User: The target is a universal stress protein from Actinomycetes.

Target sequence: MTIVGVDTGSRSLREADHLIHDLVDRLRLPVVACTHLIRGARPHVAVSLEFDGPWSELVDFTAGVAVGADRSGPPDLSAAAVEALAQHRVSGRAVVFPGSGGLTGGVRVGDVLARSPITRFQVIGGPDQPGPDDVLDTRDHLRPEWQAGELVLAVTPAGPGRYAPFEVPNPTPCCADHD

Starting binder: NYDYGFKNFSKERLRKVLEEFLDKYEDQYGYLYEEDLTDEDIDELVEDLLKNDYDYANLGENIEKFRKRFR

A model of the two together, with the target as the first chain:
């Protein structure tokens, strides 16, 4: 089992998600991948990936990389890659996780709990907690967070017995941010 | 019989809901954006949500659209 931290200096979660998807596509293996907010004078986003296979050089010399005891790239990016590696499954925002590909459309809350590592919901903007027969409108964009080793999905009320993810999908049909 | 739309919320209640949303939003995005929403921005968003008959189902999208107007 390989865990790697990578920092290319992504300035947005969208850029970091694209990096994750590019790396996952190149690895061609089942992956658990997360984004990690890097605090400091220049806030940015690093990523971590976990897979069963060898790490190869999938990023160039301008990226920070940490795998095992090995470090490479510019010192600041390398240090952030080390942090992303260390925080994998401890904290961070999960982009790819077991069962994530099957959680699309409207799903029962009970099925989310049964079909993925998500164990808890944080409800934002309402007093109730989801019951197992309630429906989550996934919007095909679930980004749960690791919180002390527990995977938690932030959701909002979306009608009687219905919830939606707190984080909205990125583009509209017109691709508002990146066309 | 819950009303999940905002049209029956007082301005004070809706403001508290938005503050909770924005606190979570800042935890996830605050280090990547130039500026948080001001109290005046939040007041404008409250009025927009009440006027346009939005509800919880679209709150996240409406906050994103609103933030893009100020970014």
């Amino acid at each position: 089992m390989t865990i790697v931290g990578v920092d290319t200096g992504s300035r947005s979660l969208r850029e970091a998600d694209h990096l994750i998807h590019d790396l996952v596509d190149r690895l061609r293996l089942p992956v658990v991948a997360c984004t990690h907010l890097i605090r400091g004078a220049r806030p940015h986003v690093a990523v971590s990936l976990e897979f069963d296979g060898p790490w190869s050089e999938l990023v160039d010399f301008t990226a920070g990389v940490a795998v095992g005891a090995d470090r490479s790239g510019p010192p600041d990016l390398s240090a952030a890659a080390v942090e992303a590696l260390a925080q994998h499954r401890v904290s961070g925002r999960a982009v790819v996780f077991p069962g994530s590909g099957g959680l699309t459309g409207g799903v029962r809350v009970g099925d989310v709990l049964a079909r993925s590592p998500i164990t808890r919901f944080q409800v934002i903007g309402g007093p109730d907690q989801p019951g197992p027969d309630d429906v989550l409108d996934t919007r095909d964009h679930l980004r749960p967070e690791w919180q002390a080793g527990e995977l938690v999905l932030a959701v909002t009320p979306a009608g009687p017995g219905r919830y939606a993810p707190f984080e909205v999908p990125n583009p509209t049909p017109c691709c508002a941010d990146h066309d | 019989n819950y009303d999940y739309g905002f049209k029956n919320f007082s301005k004070e209640r809706l403001r508290k809901v938005l503050e909770e949303f924005l606190d979570k939003y800042e935890d996830q995005y605050g280090y990547l954006y130039e500026e948080d929403l001001t109290d005046e921005d939040i007041d404008e968003l409250v009025e927009d949500l009440l006027k346009n008959d939005y509800d919880y189902a679209n709150l996240g999208e409406n906050i994103e659209k609103f933030r893009k107007r100020f970014r």

Advisor: All structures and binding effects here are computed, and only experiments could confirm them.

User: The first step is F21D+Y31H+K68E. Binder Phe21 rests on target Ile124, Thr156 and Phe166, Tyr31 lies against target Leu37, Arg39 and Pro43, and Lys68 has no regular partner. What happens?

Advisor: The modelled interaction gets much weaker, with no reliable placement of the binder. Putting charged aspartate into a greasy patch is a plausible cause. The starting design stays.

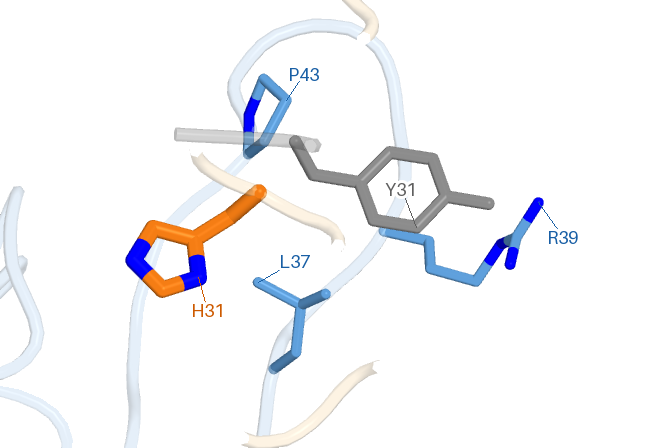
Y31H, overlaid on the earlier pose near Leu37, Arg39 and Pro43, with the old side chain gray, the new orange and target residues blue. Only one of the repeated predictions is pictured each time, with dashes for its possible hydrogen bonds; a bond that most other predictions lack is treated as absent in the text.

User: And Q28L+G60Y+K65D? Gln28 hydrogen-bonds to target Glu145 and touches Phe166, Gly60 grazes target Val168, and Lys65 makes no lasting contact.

Advisor: This is superior by the score and becomes the best design so far. Leu28 leans on target Glu145 and Phe166, while Tyr60 covers Phe166 and Val168. Burying more nonpolar surface probably helps, though neither mutation is tested alone.

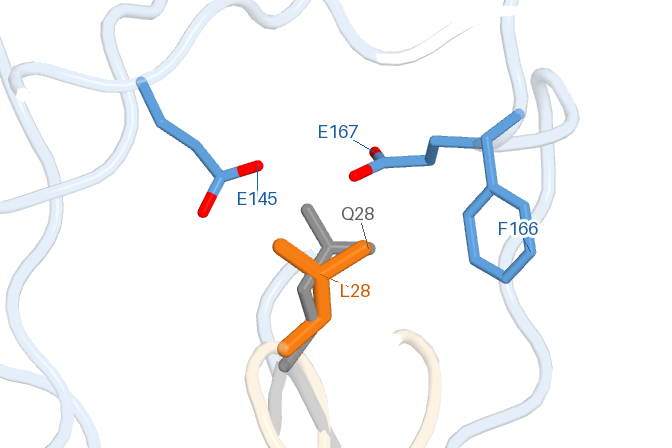
Q28L beside target Glu145, Phe166 and Glu167.

User: Next is F21T+Y29R+R71K. Phe21 holds its patch, Tyr29 touches target Leu13 and Pro171 and hydrogen-bonds to Glu167, and Arg71 is uninvolved.

Advisor: It underperforms in silico and is dropped. The binder shifts, Thr21 keeps only target Phe166, and Arg29 just brushes Leu13. Lost packing is the likely cost.

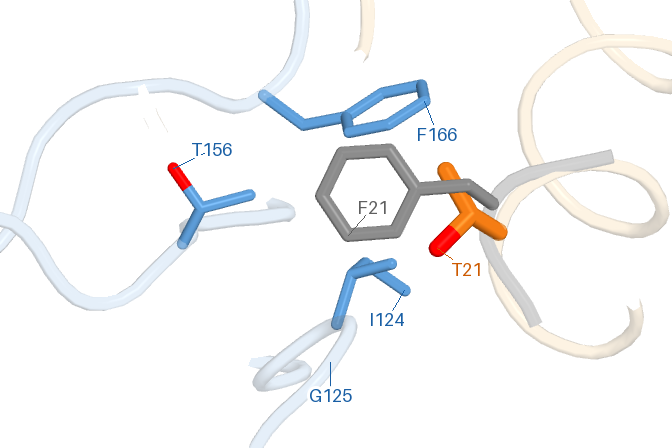
F21T with target Ile124, Thr156 and Phe166.

User: What about D27E+G30Q+Y31W? Asp27 and Gly30 lack steady partners. Tyr31 now meets target Leu37, Pro43 and Val45 and hydrogen-bonds to Leu13's backbone.

Advisor: The score is about level, so nothing is adopted. In a shifted pose, Trp31 keeps the packing without the hydrogen bond, suggesting another large ring fits. Glu27 sits near the like charge of target Glu145.

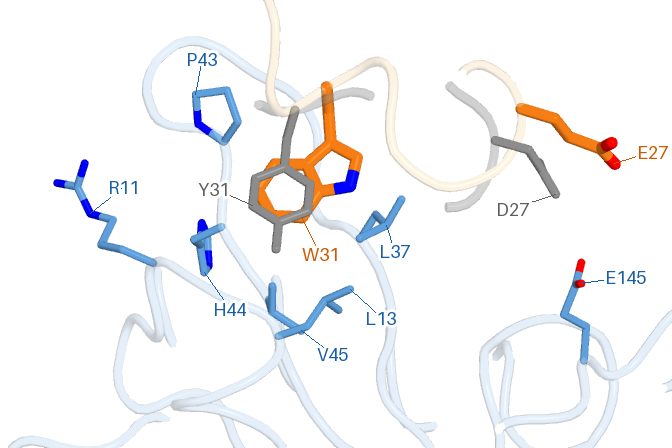
Y31W and D27E with target Leu37, Pro43, Val45 and Glu145.

User: Then F21L+E34D+E64D? Phe21 sits as before, Glu34 has no stable contact, and Glu64 skims target Thr172.

Advisor: It is far inferior by the score, has no dependable pose, and is discarded. The other mutations are mild and peripheral, so leucine may be a poor substitute for the broad ring.

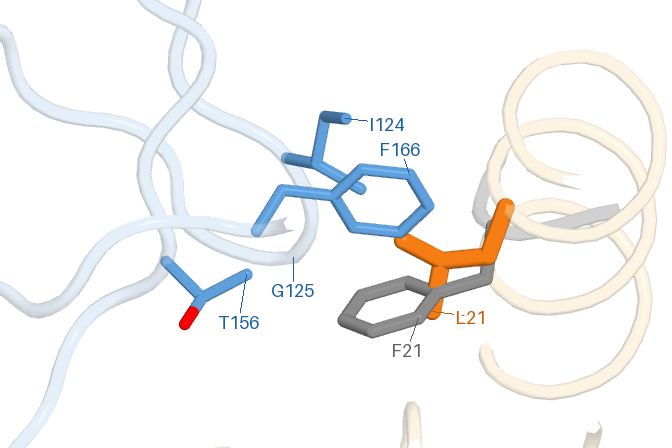
F21L near target Ile124, Thr156 and Phe166.

User: How about E20Q+Y29E+A57P? Glu20 hydrogen-bonds to target Gly125's backbone, Tyr29 engages target Leu13, Glu167 and Pro171, and Ala57 grazes target Arg139.

Advisor: This is predicted to bind more tightly and is now the best design so far. Gln20 loosens its contact and Glu29 keeps only target Leu13, but Pro57 settles on Ala158. As the binder shifts, its Leu28 reaches target Leu13 and Glu167, and its Tyr31 bonds to Gly40's backbone. Proline may stiffen the loop usefully.

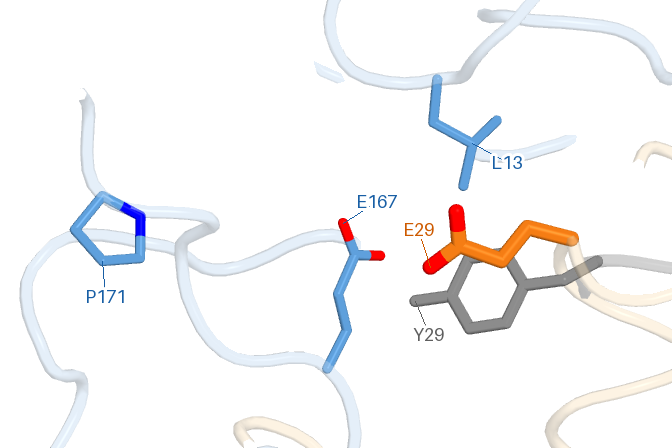
Y29E with target Leu13, Glu167 and Pro171.

User: And Y54K+Y56I+E64K? Only Tyr56 has steady contacts, lying on target Gly125 and Pro157 and hydrogen-bonding to Gly125's backbone.

Advisor: The modelled interaction gets weaker, so these are left out. Ile56 only skims that surface, and binder Leu28, Tyr31 and Leu32 lose contacts too. The loosening could involve any of the mutations.

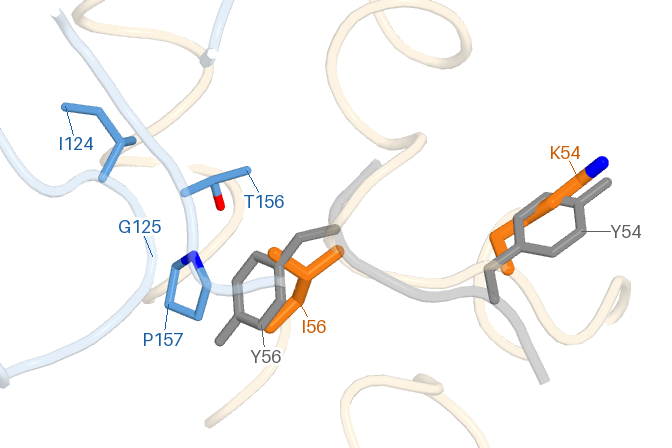
Y56I and Y54K near target Gly125, Thr156 and Pro157.

User: What of Y25F+Y54K+Y56I? Tyr25 lightly touches target Phe166, and Tyr54 and Tyr56 start as just described.

Advisor: It outperforms in silico and becomes the best design so far. Binder Tyr2 now bonds to target Gly125's backbone, perhaps standing in for Tyr56, and Tyr4 bonds to Gly159's. The difference from the previous step lies in gaining Phe25, keeping Glu64, or both. Phe25 still only grazes target Phe166, so its contacts don't explain it.

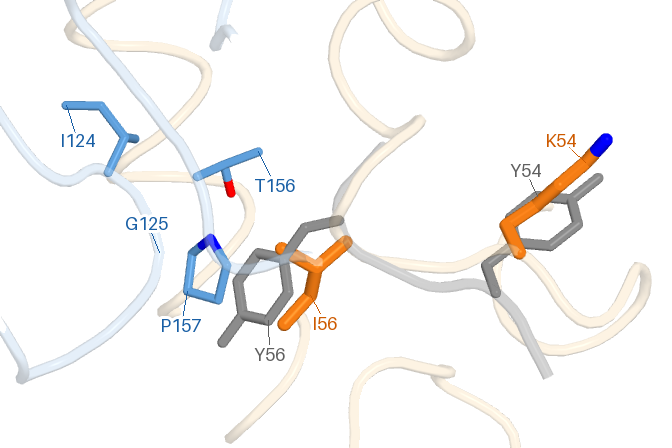
Y56I and Y54K beside target Ile124, Gly125 and Pro157.

User: Next, Y4S+Y31I+Y60H. Tyr4 covers target Pro157 through Pro160, Tyr31 contacts target Arg39, Gly40 and Pro43, and Tyr60 spans target Phe166 to Val168.

Advisor: Predicted binding is far weaker, with no trustworthy pose, and the variant is rejected. Replacing these tyrosines together probably strips too much packing.

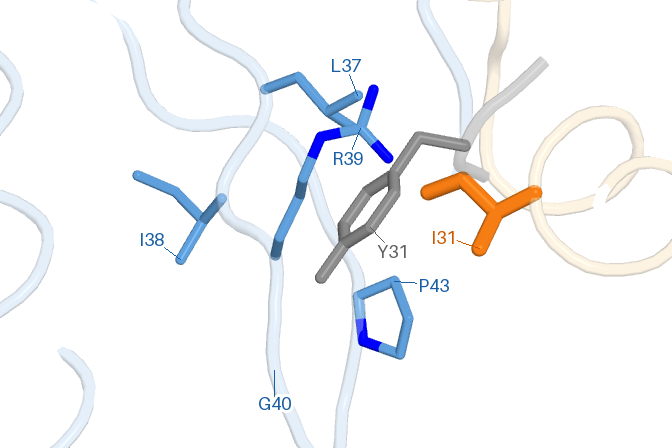
Y31I near target Arg39, Gly40 and Pro43.

User: And K24L+L28G+N58T? Lys24 forms a salt bridge with target Glu145, hydrogen-bonds to Gln122 and touches Ile124 and Phe166. Leu28 meets target Leu13, Phe166 and Glu167, and Asn58 hydrogen-bonds to target Arg139.

Advisor: This underperforms badly in silico and is set aside. No convincing pose emerges. Leucine cannot form the salt bridge, and glycine removes packing and may destabilize the helix.

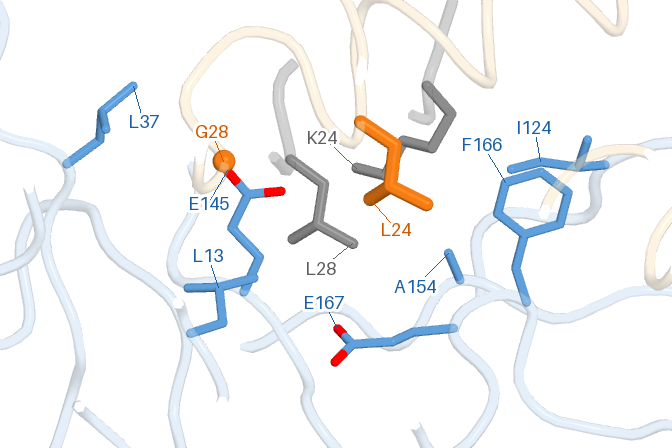
K24L and L28G among target Leu13, Ile124, Glu145 and Phe166.

User: What about E29F+Y31A+N58Q? Glu29 touches target Leu13, Tyr31 lies on target Arg39 and Pro43, and Asn58 bonds to target Arg139.

Advisor: By the score it is far inferior, so it goes no further. The pose moves, Phe29 gains no new partner, Ala31 hardly reaches the target, and Gln58 loses Arg139. The missing ring and hydrogen bonds likely both matter.

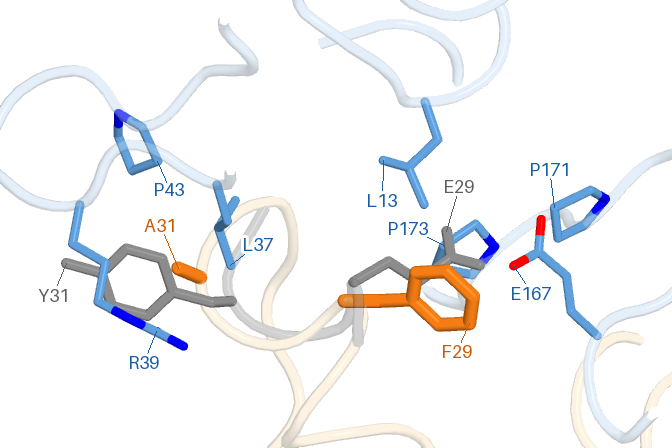
Y31A and E29F with target Leu13, Arg39 and Pro43.

User: Then Q20E+E29D+L32F? Gln20 bonds to target Gly125's backbone, Glu29 touches target Leu13, and Leu32 nestles among target Ser12, Leu37, Pro43, His44 and Val45.

Advisor: The modelled interaction weakens sharply, and the mutations are dropped. Glu20 keeps its bond, but Asp29 slips back from target Leu13, Phe32 loses Ser12, and binder Tyr4 and Leu28 shed contacts. The bulkier ring may disturb the fit.

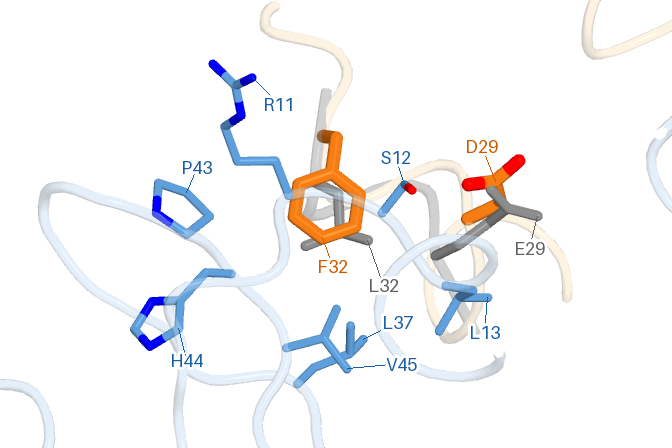
L32F and E29D with target Ser12, Leu13, Leu37 and Val45.

User: How does F21V+Y31D+N58R fare? Phe21 covers target Ile124, Thr156 and Phe166, while Tyr31 and Asn58 sit as before.

Advisor: It is predicted to bind much more weakly and is not kept. Val21 misses target Thr156, and Asp31 trades its packing for a salt bridge with Arg39. Arg58 has no steady contact, possibly repelled by target Arg139.

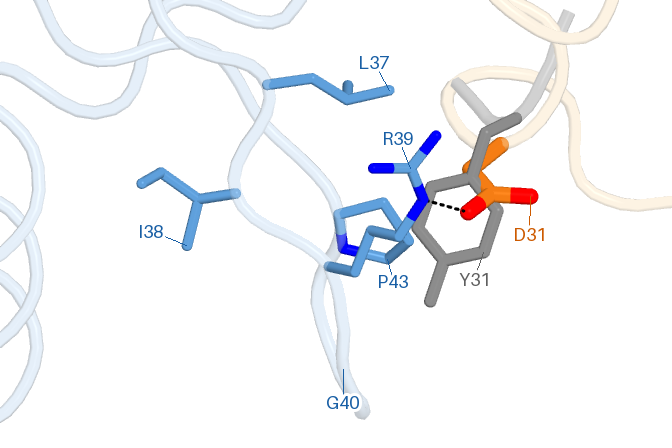
Y31D beside target Arg39, Gly40 and Pro43.

User: And N58K+Y60N+K68Y? Asn58 bonds to target Arg139, Tyr60 spans target Phe166 to Val168, and Lys68 brushes target Asn170.

Advisor: This is greatly inferior by the score and is passed over. Lys58 loses target Arg139, Asn60 retains only Phe166, and Tyr68 merely skims Cys175. The lost bond and thinner coverage probably contribute.

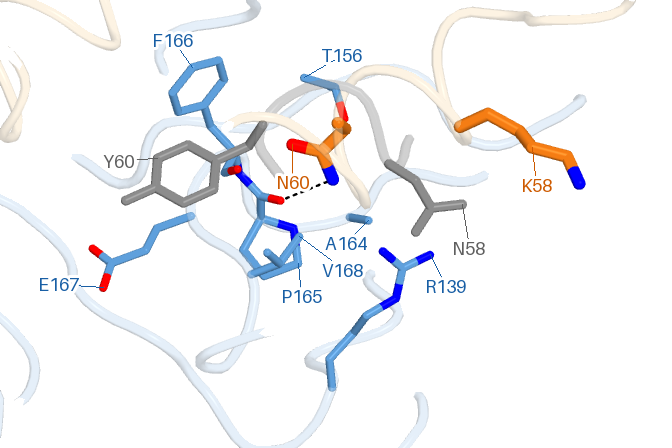
Y60N and N58K with target Arg139, Phe166 and Val168.

User: What about Y2R+F21M+F25Y? Tyr2 bonds to target Gly125's backbone, Phe21 holds its patch, and Phe25 grazes target Phe166.

Advisor: It underperforms heavily in silico. Arg2 loses its contact, Met21 misses target Thr156, and Tyr25 still only grazes Phe166. Flexible methionine may fill the patch less well than a ring.

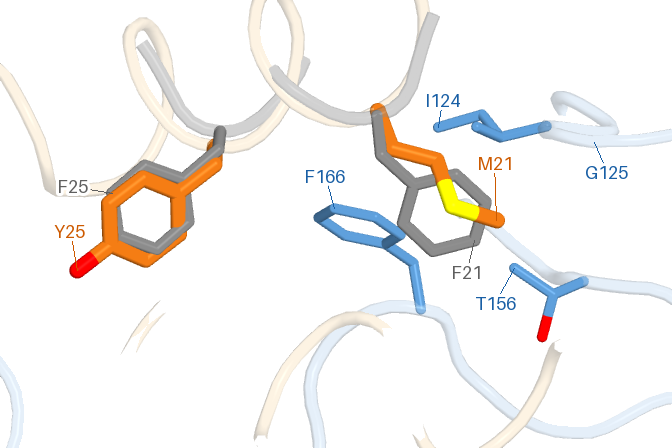
F21M and F25Y near target Ile124, Thr156 and Phe166.

User: Which design comes out best, and what does this target want?

Advisor: The best carries Q28L+G60Y+K65D, E20Q+Y29E+A57P and Y25F+Y54K+Y56I. It is far superior to the start by the score, with a confidently predicted interface.

Final binder: NYDYGFKNFSKERLRKVLEQFLDKFEDLEGYLYEEDLTDEDIDELVEDLLKNDKDIPNLYENIEDFRKRFR

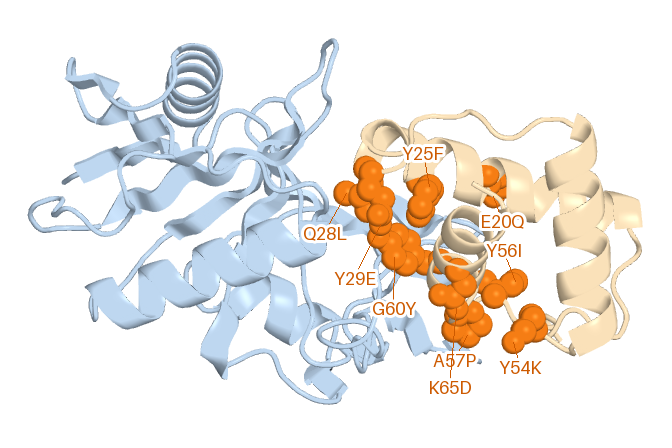
The final complex, target pale blue and binder pale orange, with side chains that differ from the start as orange spheres.

The predictions favor nonpolar cover around target Phe166, supplied by binder Phe21, Leu28 and Tyr60. They also favor a large ring at binder position 31 and leucine at 32 near target Pro43, plus binder Tyr4 and Pro57 along target Pro157 to Pro160. For polar contacts, binder Lys24 pairs with target Glu145, binder Asn58 with target Arg139, and binder Tyr2 and Gln20 with target Gly125's backbone.

They disfavor replacing binder Phe21, shrinking the side chains at 31 or 60, and putting positive charge at 58. Since mutations always come in groups, each preference is an inference.